The target is an Ala-tRNA(Pro) hydrolase from Celerinatantimonas, or possibly one domain of it. Its site is made up mostly of loops and helices, with a small contribution from a strand.

Target sequence: MNQYDPFLEKRQCIAGALATLNISYQCYQHPPLANCHQADELSLVREGTRIKTLFLQDNPGKRHFLLVVPGHIHVDLKQLAKNNLTKRLGFASARRLHKYLNLTPGSVSPLGVIFDKDQKVELWIEQNLWQDAKALQCHPGDNRQTWVIDKNDLERFFHWSDHEFKLVSLNE

Starting minibinder, 71 residues: MRRRRDIPPGTPEGRLYRRLRREQKAAQRVLDDLARRLLRTRSSREEARLARAQLEAAIVFFRIDAAIRRL

Predicted complex (target, then binder):
Amino acid sequence: MNQYDPFLEKRQCIAGALATLNISYQCYQHPPLANCHQADELSLVREGTRIKTLFLQDNPGKRHFLLVVPGHIHVDLKQLAKNNLTKRLGFASARRLHKYLNLTPGSVSPLGVIFDKDQKVELWIEQNLWQDAKALQCHPGDNRQTWVIDKNDLERFFHWSDHEFKLVSLNE
Amino acid sequence: MRRRRDIPPGTPEGRLYRRLRREQKAAQRVLDDLARRLLRTRSSREEARLARAQLEAAIVFFRIDAAIRRL
Repeated sequence: MNQYDPFLEKRQCIAGALATLNISYQCYQHPPLANCHQADELSLVREGTRIKTLFLQDNPGKRHFLLVVPGHIHVDLKQLAKNNLTKRLGFASARRLHKYLNLTPGSVSPLGVIFDKDQKVELWIEQNLWQDAKALQCHPGDNRQTWVIDKNDLERFFHWSDHEFKLVSLNE
Repeated sequence: MRRRRDIPPGTPEGRLYRRLRREQKAAQRVLDDLARRLLRTRSSREEARLARAQLEAAIVFFRIDAAIRRL
């Protein structure tokens, strides 16, 4: 019996892009995950650096940002805006997340940049995360799977999708 | 206000489209509420509950989205 899986098409699109670039990944299945505390307690994925990914917008709603940080770090949006000389930052709505990245809250991922065909979303990565990581734990648009992908392969993936990323600091 | 695509009002397809759009907006509000609650929680038990609710709400949202796209 074939049951509709609303995330299958997204996973297939992302996997297809990775395959085109000859990028390998390790795939883990697990219960739905919201953040790092839950994953740590369950020890569900032991390889790669745990991240969280936030979809942000500035106050006018003119700029949108995909912010990738270590999973355990608290993000001070006021300080982030100061450090990067932007207007006030806030979380973008589920409507905007769907519009720009074809994702929903809970499954936000840097892999979603492939759906941003007009490069409307700026990719920001916390500088210590990028410096220290060998591989990142990414959701493929589905919070029941984690794909562990080498950092250098992710950089190729971002570039292939026409997304240059900016290294940002969360601290002064 | 954005009009329905090319579906004439008053048709069965037009009525279905409007209903699906209303349901989609309701699902988006649920997703936004869950995201706000998750920012405030400090409990691993509550985080797990909210993650399951996010998945369930996302399934509903994308099922509706798929139905709209078929019109």

All structures and binding effects described here were predicted by computation, not measured at the bench. Swaps refer to the binder, and the target's residues are identified as such.

## Mutant 1

A35S changed a helix 1 alanine that grazed target P105. Predicted affinity was essentially unchanged, and the starting design remained the running best. Serine made the same marginal contact, so its hydroxyl apparently added little.

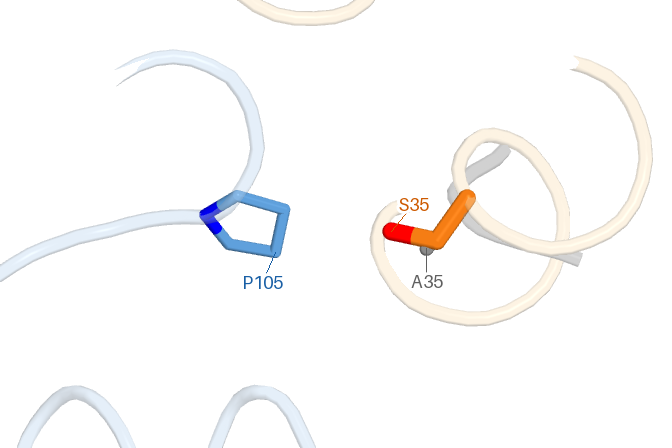
A35S beside target P105, with the old side chain gray, the new one orange and the target blue. Dashes in these pictures mark polar contacts in a single prediction; the text goes by what most predictions agree on, which may be fewer bonds.

## Mutant 2

A35E+A58S+I59H+F61K altered A35 and three helix 2 residues: A58 lay against target F7 and T104, I59 against target P6, and F61 against target H98 and T104. The mutant scored far below the running best. It could not be placed reliably, perhaps because a hydrophobic face had become polar.

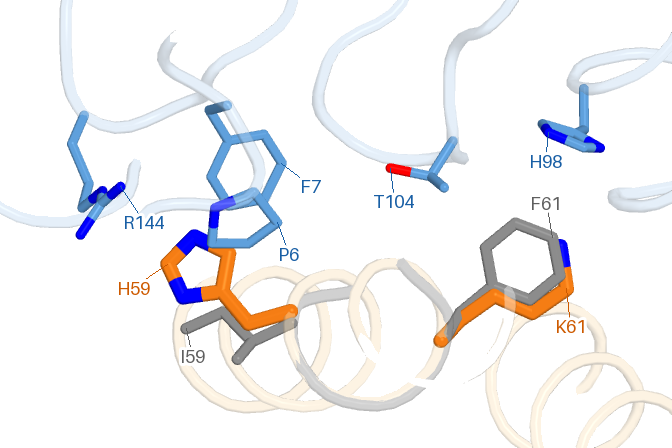
I59H and F61K overlaid on the earlier pose, near target P6, H98 and T104.

## Mutant 3

R52M+F61M replaced an arginine that brushed target P32 and the ring resting on target H98 and T104. Predicted affinity decreased sharply, and no dependable complex emerged. Flexible methionine may have been a poor substitute for the flat ring, although neither swap was isolated.

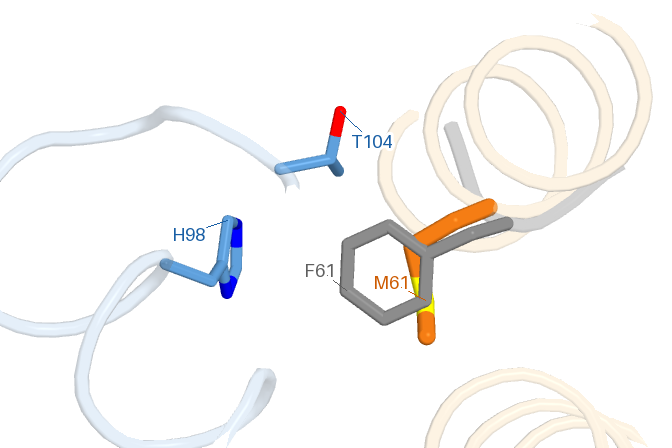
F61M overlaid on the earlier pose, with target H98 and T104.

## Mutant 4

A51W enlarged a helix 2 alanine nestled against target P32, L33 and A34. It underperformed badly in silico, leaving the binder's position uncertain. The indole was probably too bulky for so close an approach to this loop.

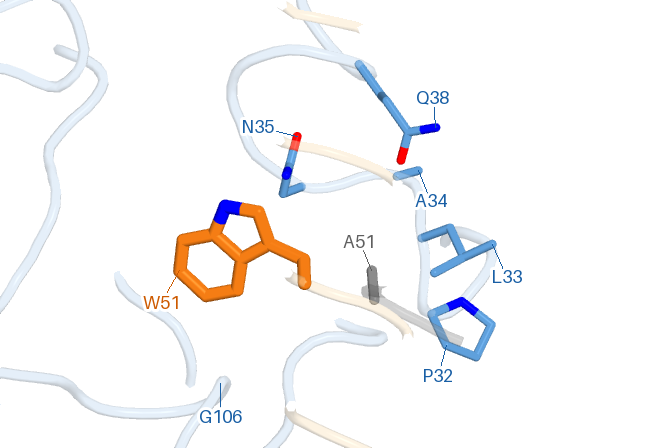
A51W with target P32, L33, A34 and N35.

## Mutant 5

L39R+L55Y exchanged a helix 1 leucine touching target F91 and a helix 2 leucine touching target F7, P32 and R144. Predicted affinity increased, making this the running best.

Both positions kept their partners, and Y55 added a hydrogen bond to target R144. Elsewhere, Q54 gained contact with target P105, while E47 stopped packing against target N35. Tyrosine's ring and hydroxyl plausibly suited this partly polar patch, but R39 may also have contributed.

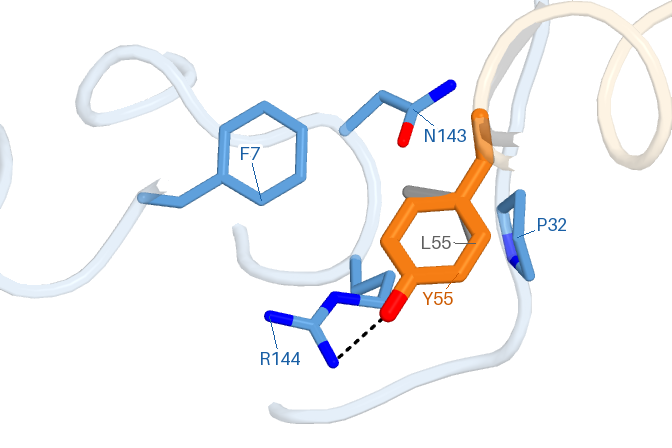
L55Y among target F7, P32, N143 and R144.

## Mutant 6

In S44N+E47N+R63M+R69E, all on helix 2, S44 had hydrogen-bonded to target H37 and E47 to the backbone of target Q38. R63 had leaned on target Y4, and R69 had skimmed target E9. Predicted affinity was much lower, with no trustworthy placement. Disrupted hydrogen bonds or repulsion near target E9 could have been responsible.

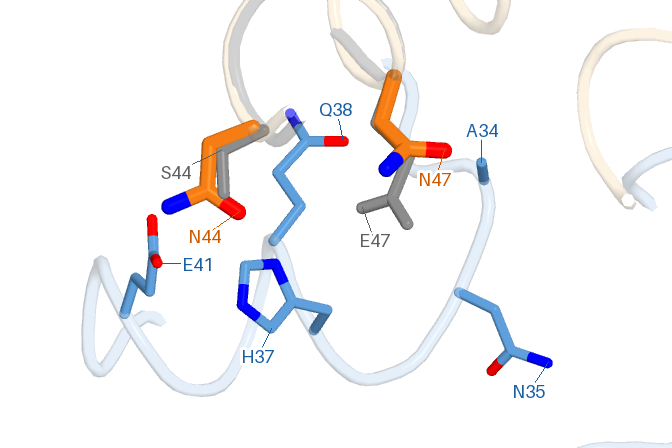
E47N and S44N overlaid on the earlier pose, near target N35, H37 and Q38.

## Mutant 7

Y55F+F61R removed the hydroxyl from the tyrosine bonded to target R144 and replaced the ring on target H98 and T104. The pair scored far below the running best. The complex was unresolved, possibly reflecting the missing hydrogen bond, the new charge at position 61, or both.

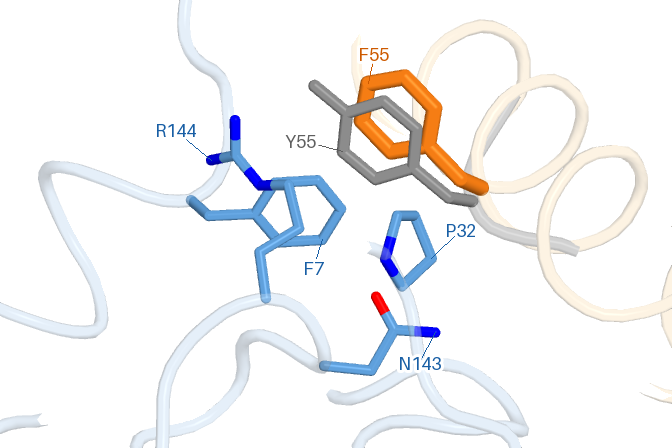
Y55F overlaid on the earlier pose, with target F7, P32 and R144.

## Mutant 8

F61Q+F62Y changed adjacent helix 2 rings, the first contacting target H98 and T104, the second target P6, F7, K10 and T104. A large decrease in predicted affinity followed, without a reliable arrangement. Both swaps added polarity where nonpolar packing was probably preferred.

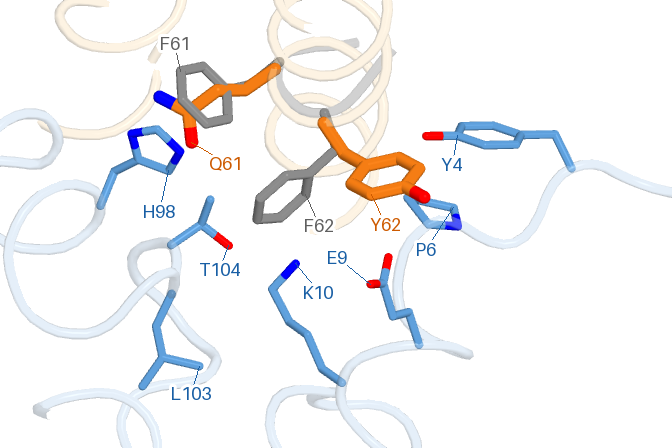
F62Y and F61Q overlaid on the earlier pose, near target P6, K10, H98 and T104.

## Mutant 9

R39S+S44P+Y55L+F62Q altered residues whose partners included target F91, H37, R144 and K10, respectively. The mutant strongly underperformed in silico.

S39 and P44 made no lasting contact, and L55 kept its packing but lacked the hydrogen bond. Q62 retained only target P6 and F7, while A51 lost target L33. These scattered losses probably added up.

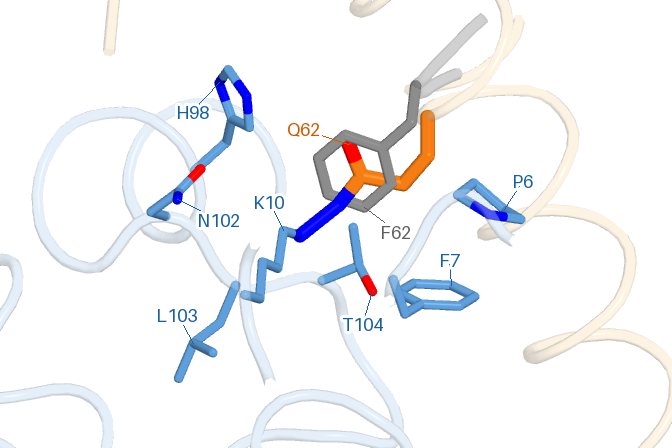
F62Q with target P6, F7, K10 and T104.

## Mutant 10

E47S+F62L replaced the glutamate bonded to the backbone of target Q38 and the ring among target P6, F7, K10 and T104. Predicted affinity was far lower, and the binding geometry was uncertain. Serine may have been too short to replace glutamate's hydrogen bond, though the two effects were not separated.

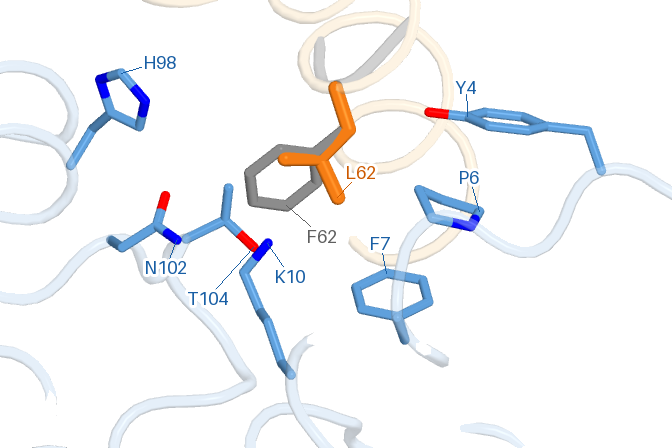
F62L overlaid on the earlier pose, with target P6, F7, K10 and T104.

## Mutant 11

L38I+E47M+Y55M+A66L involved L38, which rested on target A34, and A66, which grazed target Y4, along with the hydrogen-bonding partners of target Q38 and R144. It scored far below the running best and gave no credible complex. Methionine was unlikely to reproduce either bond.

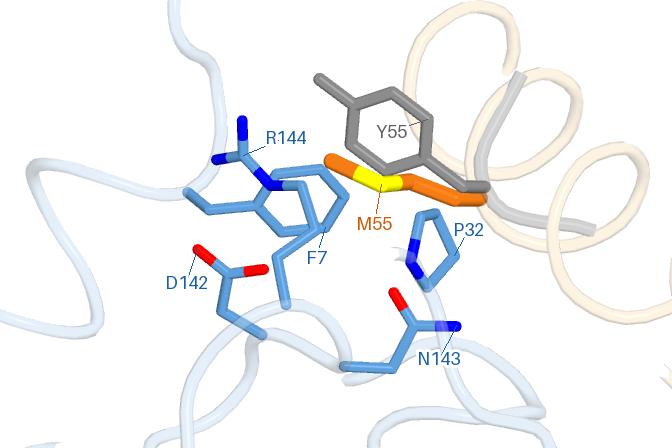
Y55M overlaid on the earlier pose, with target F7, P32 and R144.

## Mutant 12

S44T+F61P changed the serine bonded to target H37 and the phenylalanine against target H98 and T104. Predicted affinity decreased steeply, with no settled placement. Proline may have distorted helix 2 as well as removing the ring.

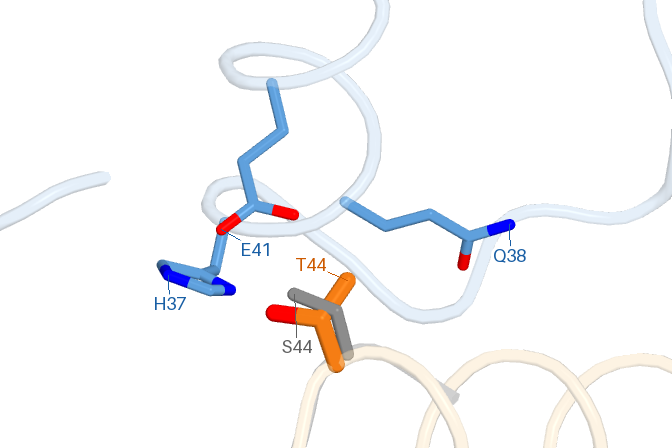
S44T overlaid on the earlier pose, near target H37, Q38 and E41.

## Mutant 13

F62H exchanged only the ring contacting target P6, F7, K10 and T104. The mutant underperformed by a wide margin in silico and could not be positioned with confidence. Histidine is aromatic but more polar, suggesting that hydrophobicity mattered more here than having a ring.

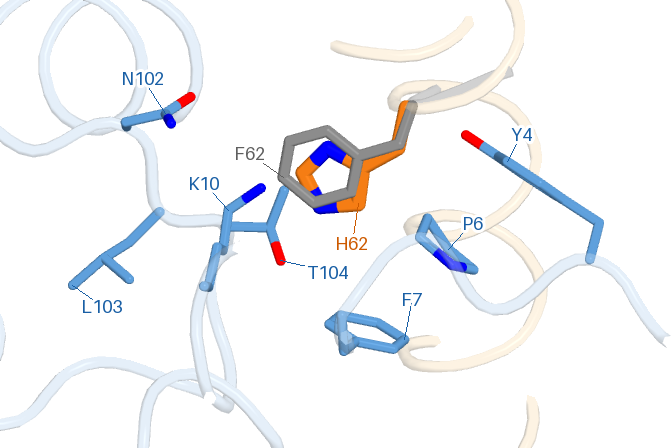
F62H overlaid on the earlier pose, with target P6, F7, K10 and T104.

## Mutant 14

R4I+R39Q+F61M+A66Y altered a loop arginine with no regular partner, R39 on target F91, F61 on target H98 and T104, and A66 near target Y4. Predicted affinity was much lower, and the interface was undefined. F61M had also accompanied the drop in mutant 3, but crowding by Y66 was another possible cause.

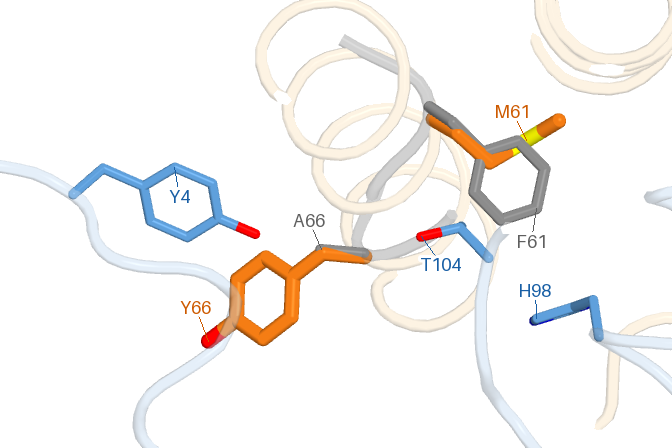
F61M and A66Y overlaid on the earlier pose, with target Y4, H98 and T104.

## Mutant 15

A35S+A51V+I59G+F62L changed A35 near target P105, A51 on target P32, L33 and A34, I59 on target P6, and F62 among target P6, F7, K10 and T104. It scored above the running best and replaced it.

S35, V51 and L62 kept their predecessors' contacts, G59 only brushed target P6 and F7, and L38 lost target A34. These contacts did not explain the gain, although valine may have fitted the loop more snugly. Leucine's acceptance at position 62 pointed toward E47S as the liability in mutant 10, albeit in a different background.

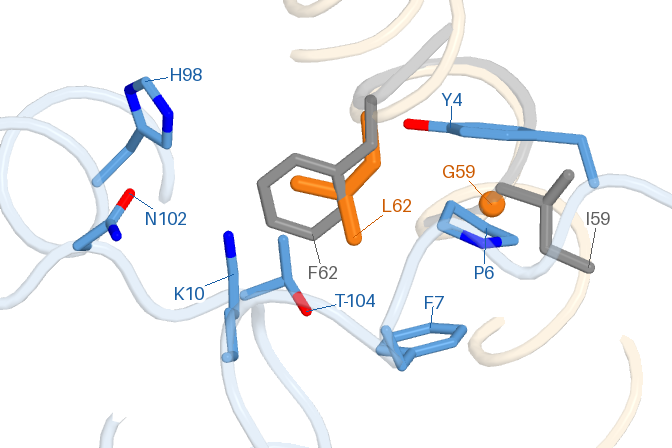
F62L and I59G with target P6, F7, K10 and T104.

## Mutant 16

Q28A shortened a helix 1 glutamine lying against target R95. This mutant outperformed the running best in silico and was carried forward.

A28 still touched target R95, K25 now packed there too, and R63 gained target P6. The smaller side chain may have let the binder settle more favorably, despite bringing R21 near the like charge of target R95.

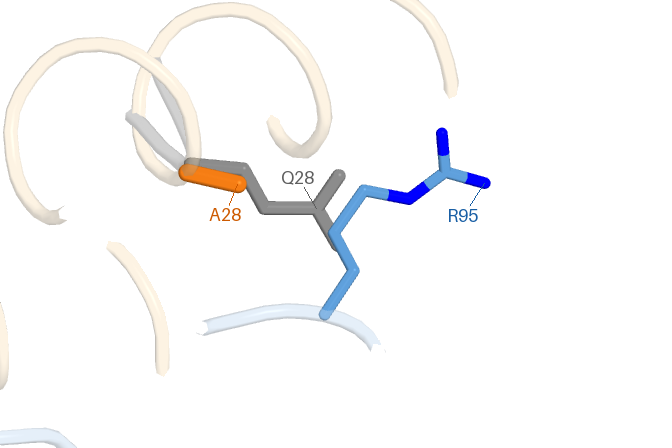
Q28A beside target R95.

## Mutant 17

In D32T+S44H+E47S+V51L, D32 had touched target S93 and hydrogen-bonded to the backbone of target A94. S44 had grazed target H37, E47 had bonded to target N35, and V51 had sat against target P32, L33 and A34. Predicted affinity decreased greatly, and no reliable complex was obtained. Lost hydrogen bonds or excess bulk at position 51 were plausible causes.

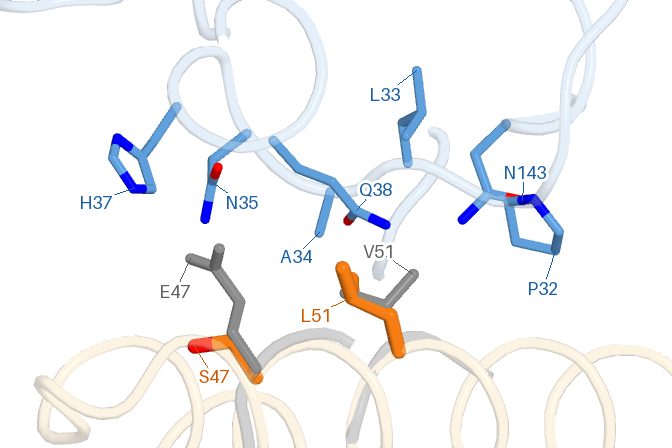
V51L and E47S overlaid on the earlier pose, near target P32, L33, A34 and N35.

## Overall design and target preferences

Mutant 16 was the best design, carrying Q28A+A35S+L39R+A51V+L55Y+I59G+F62L. Its predicted affinity was far higher than that of the start.

Final sequence: MRRRRDIPPGTPEGRLYRRLRREQKAAARVLDDLSRRLRRTRSSREEARLVRAQYEAAGVFLRIDAAIRRL

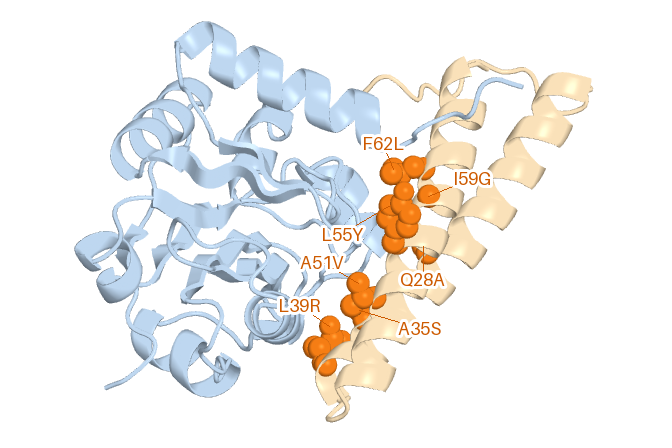
The final complex, with the target pale blue, the binder pale orange and side chains differing from the start as orange spheres.

The predictions favored a largely hydrophobic face on helix 2: compact V51 against target P32 to A34, Y55 packing and hydrogen-bonding at target R144, small A58 on target F7 and T104, aromatic F61 at target H98, and leucine or phenylalanine at position 62. On helix 1, they favored alanine over glutamine at position 28, with L31 against target A94 and P105 and R39 against target F91. Polar contacts completed the modelled interface, with D32, E47 and D65 hydrogen-bonding to target A94, N35 and H98, respectively, and R69 forming a salt bridge with target E9.

Single swaps argued most directly against tryptophan at binder position 51 and histidine at 62. Every mutant that replaced F61 or E47, or put another polar side chain at 62, also scored far lower. Those swaps always came with others, so the predictions disfavored them with less certainty.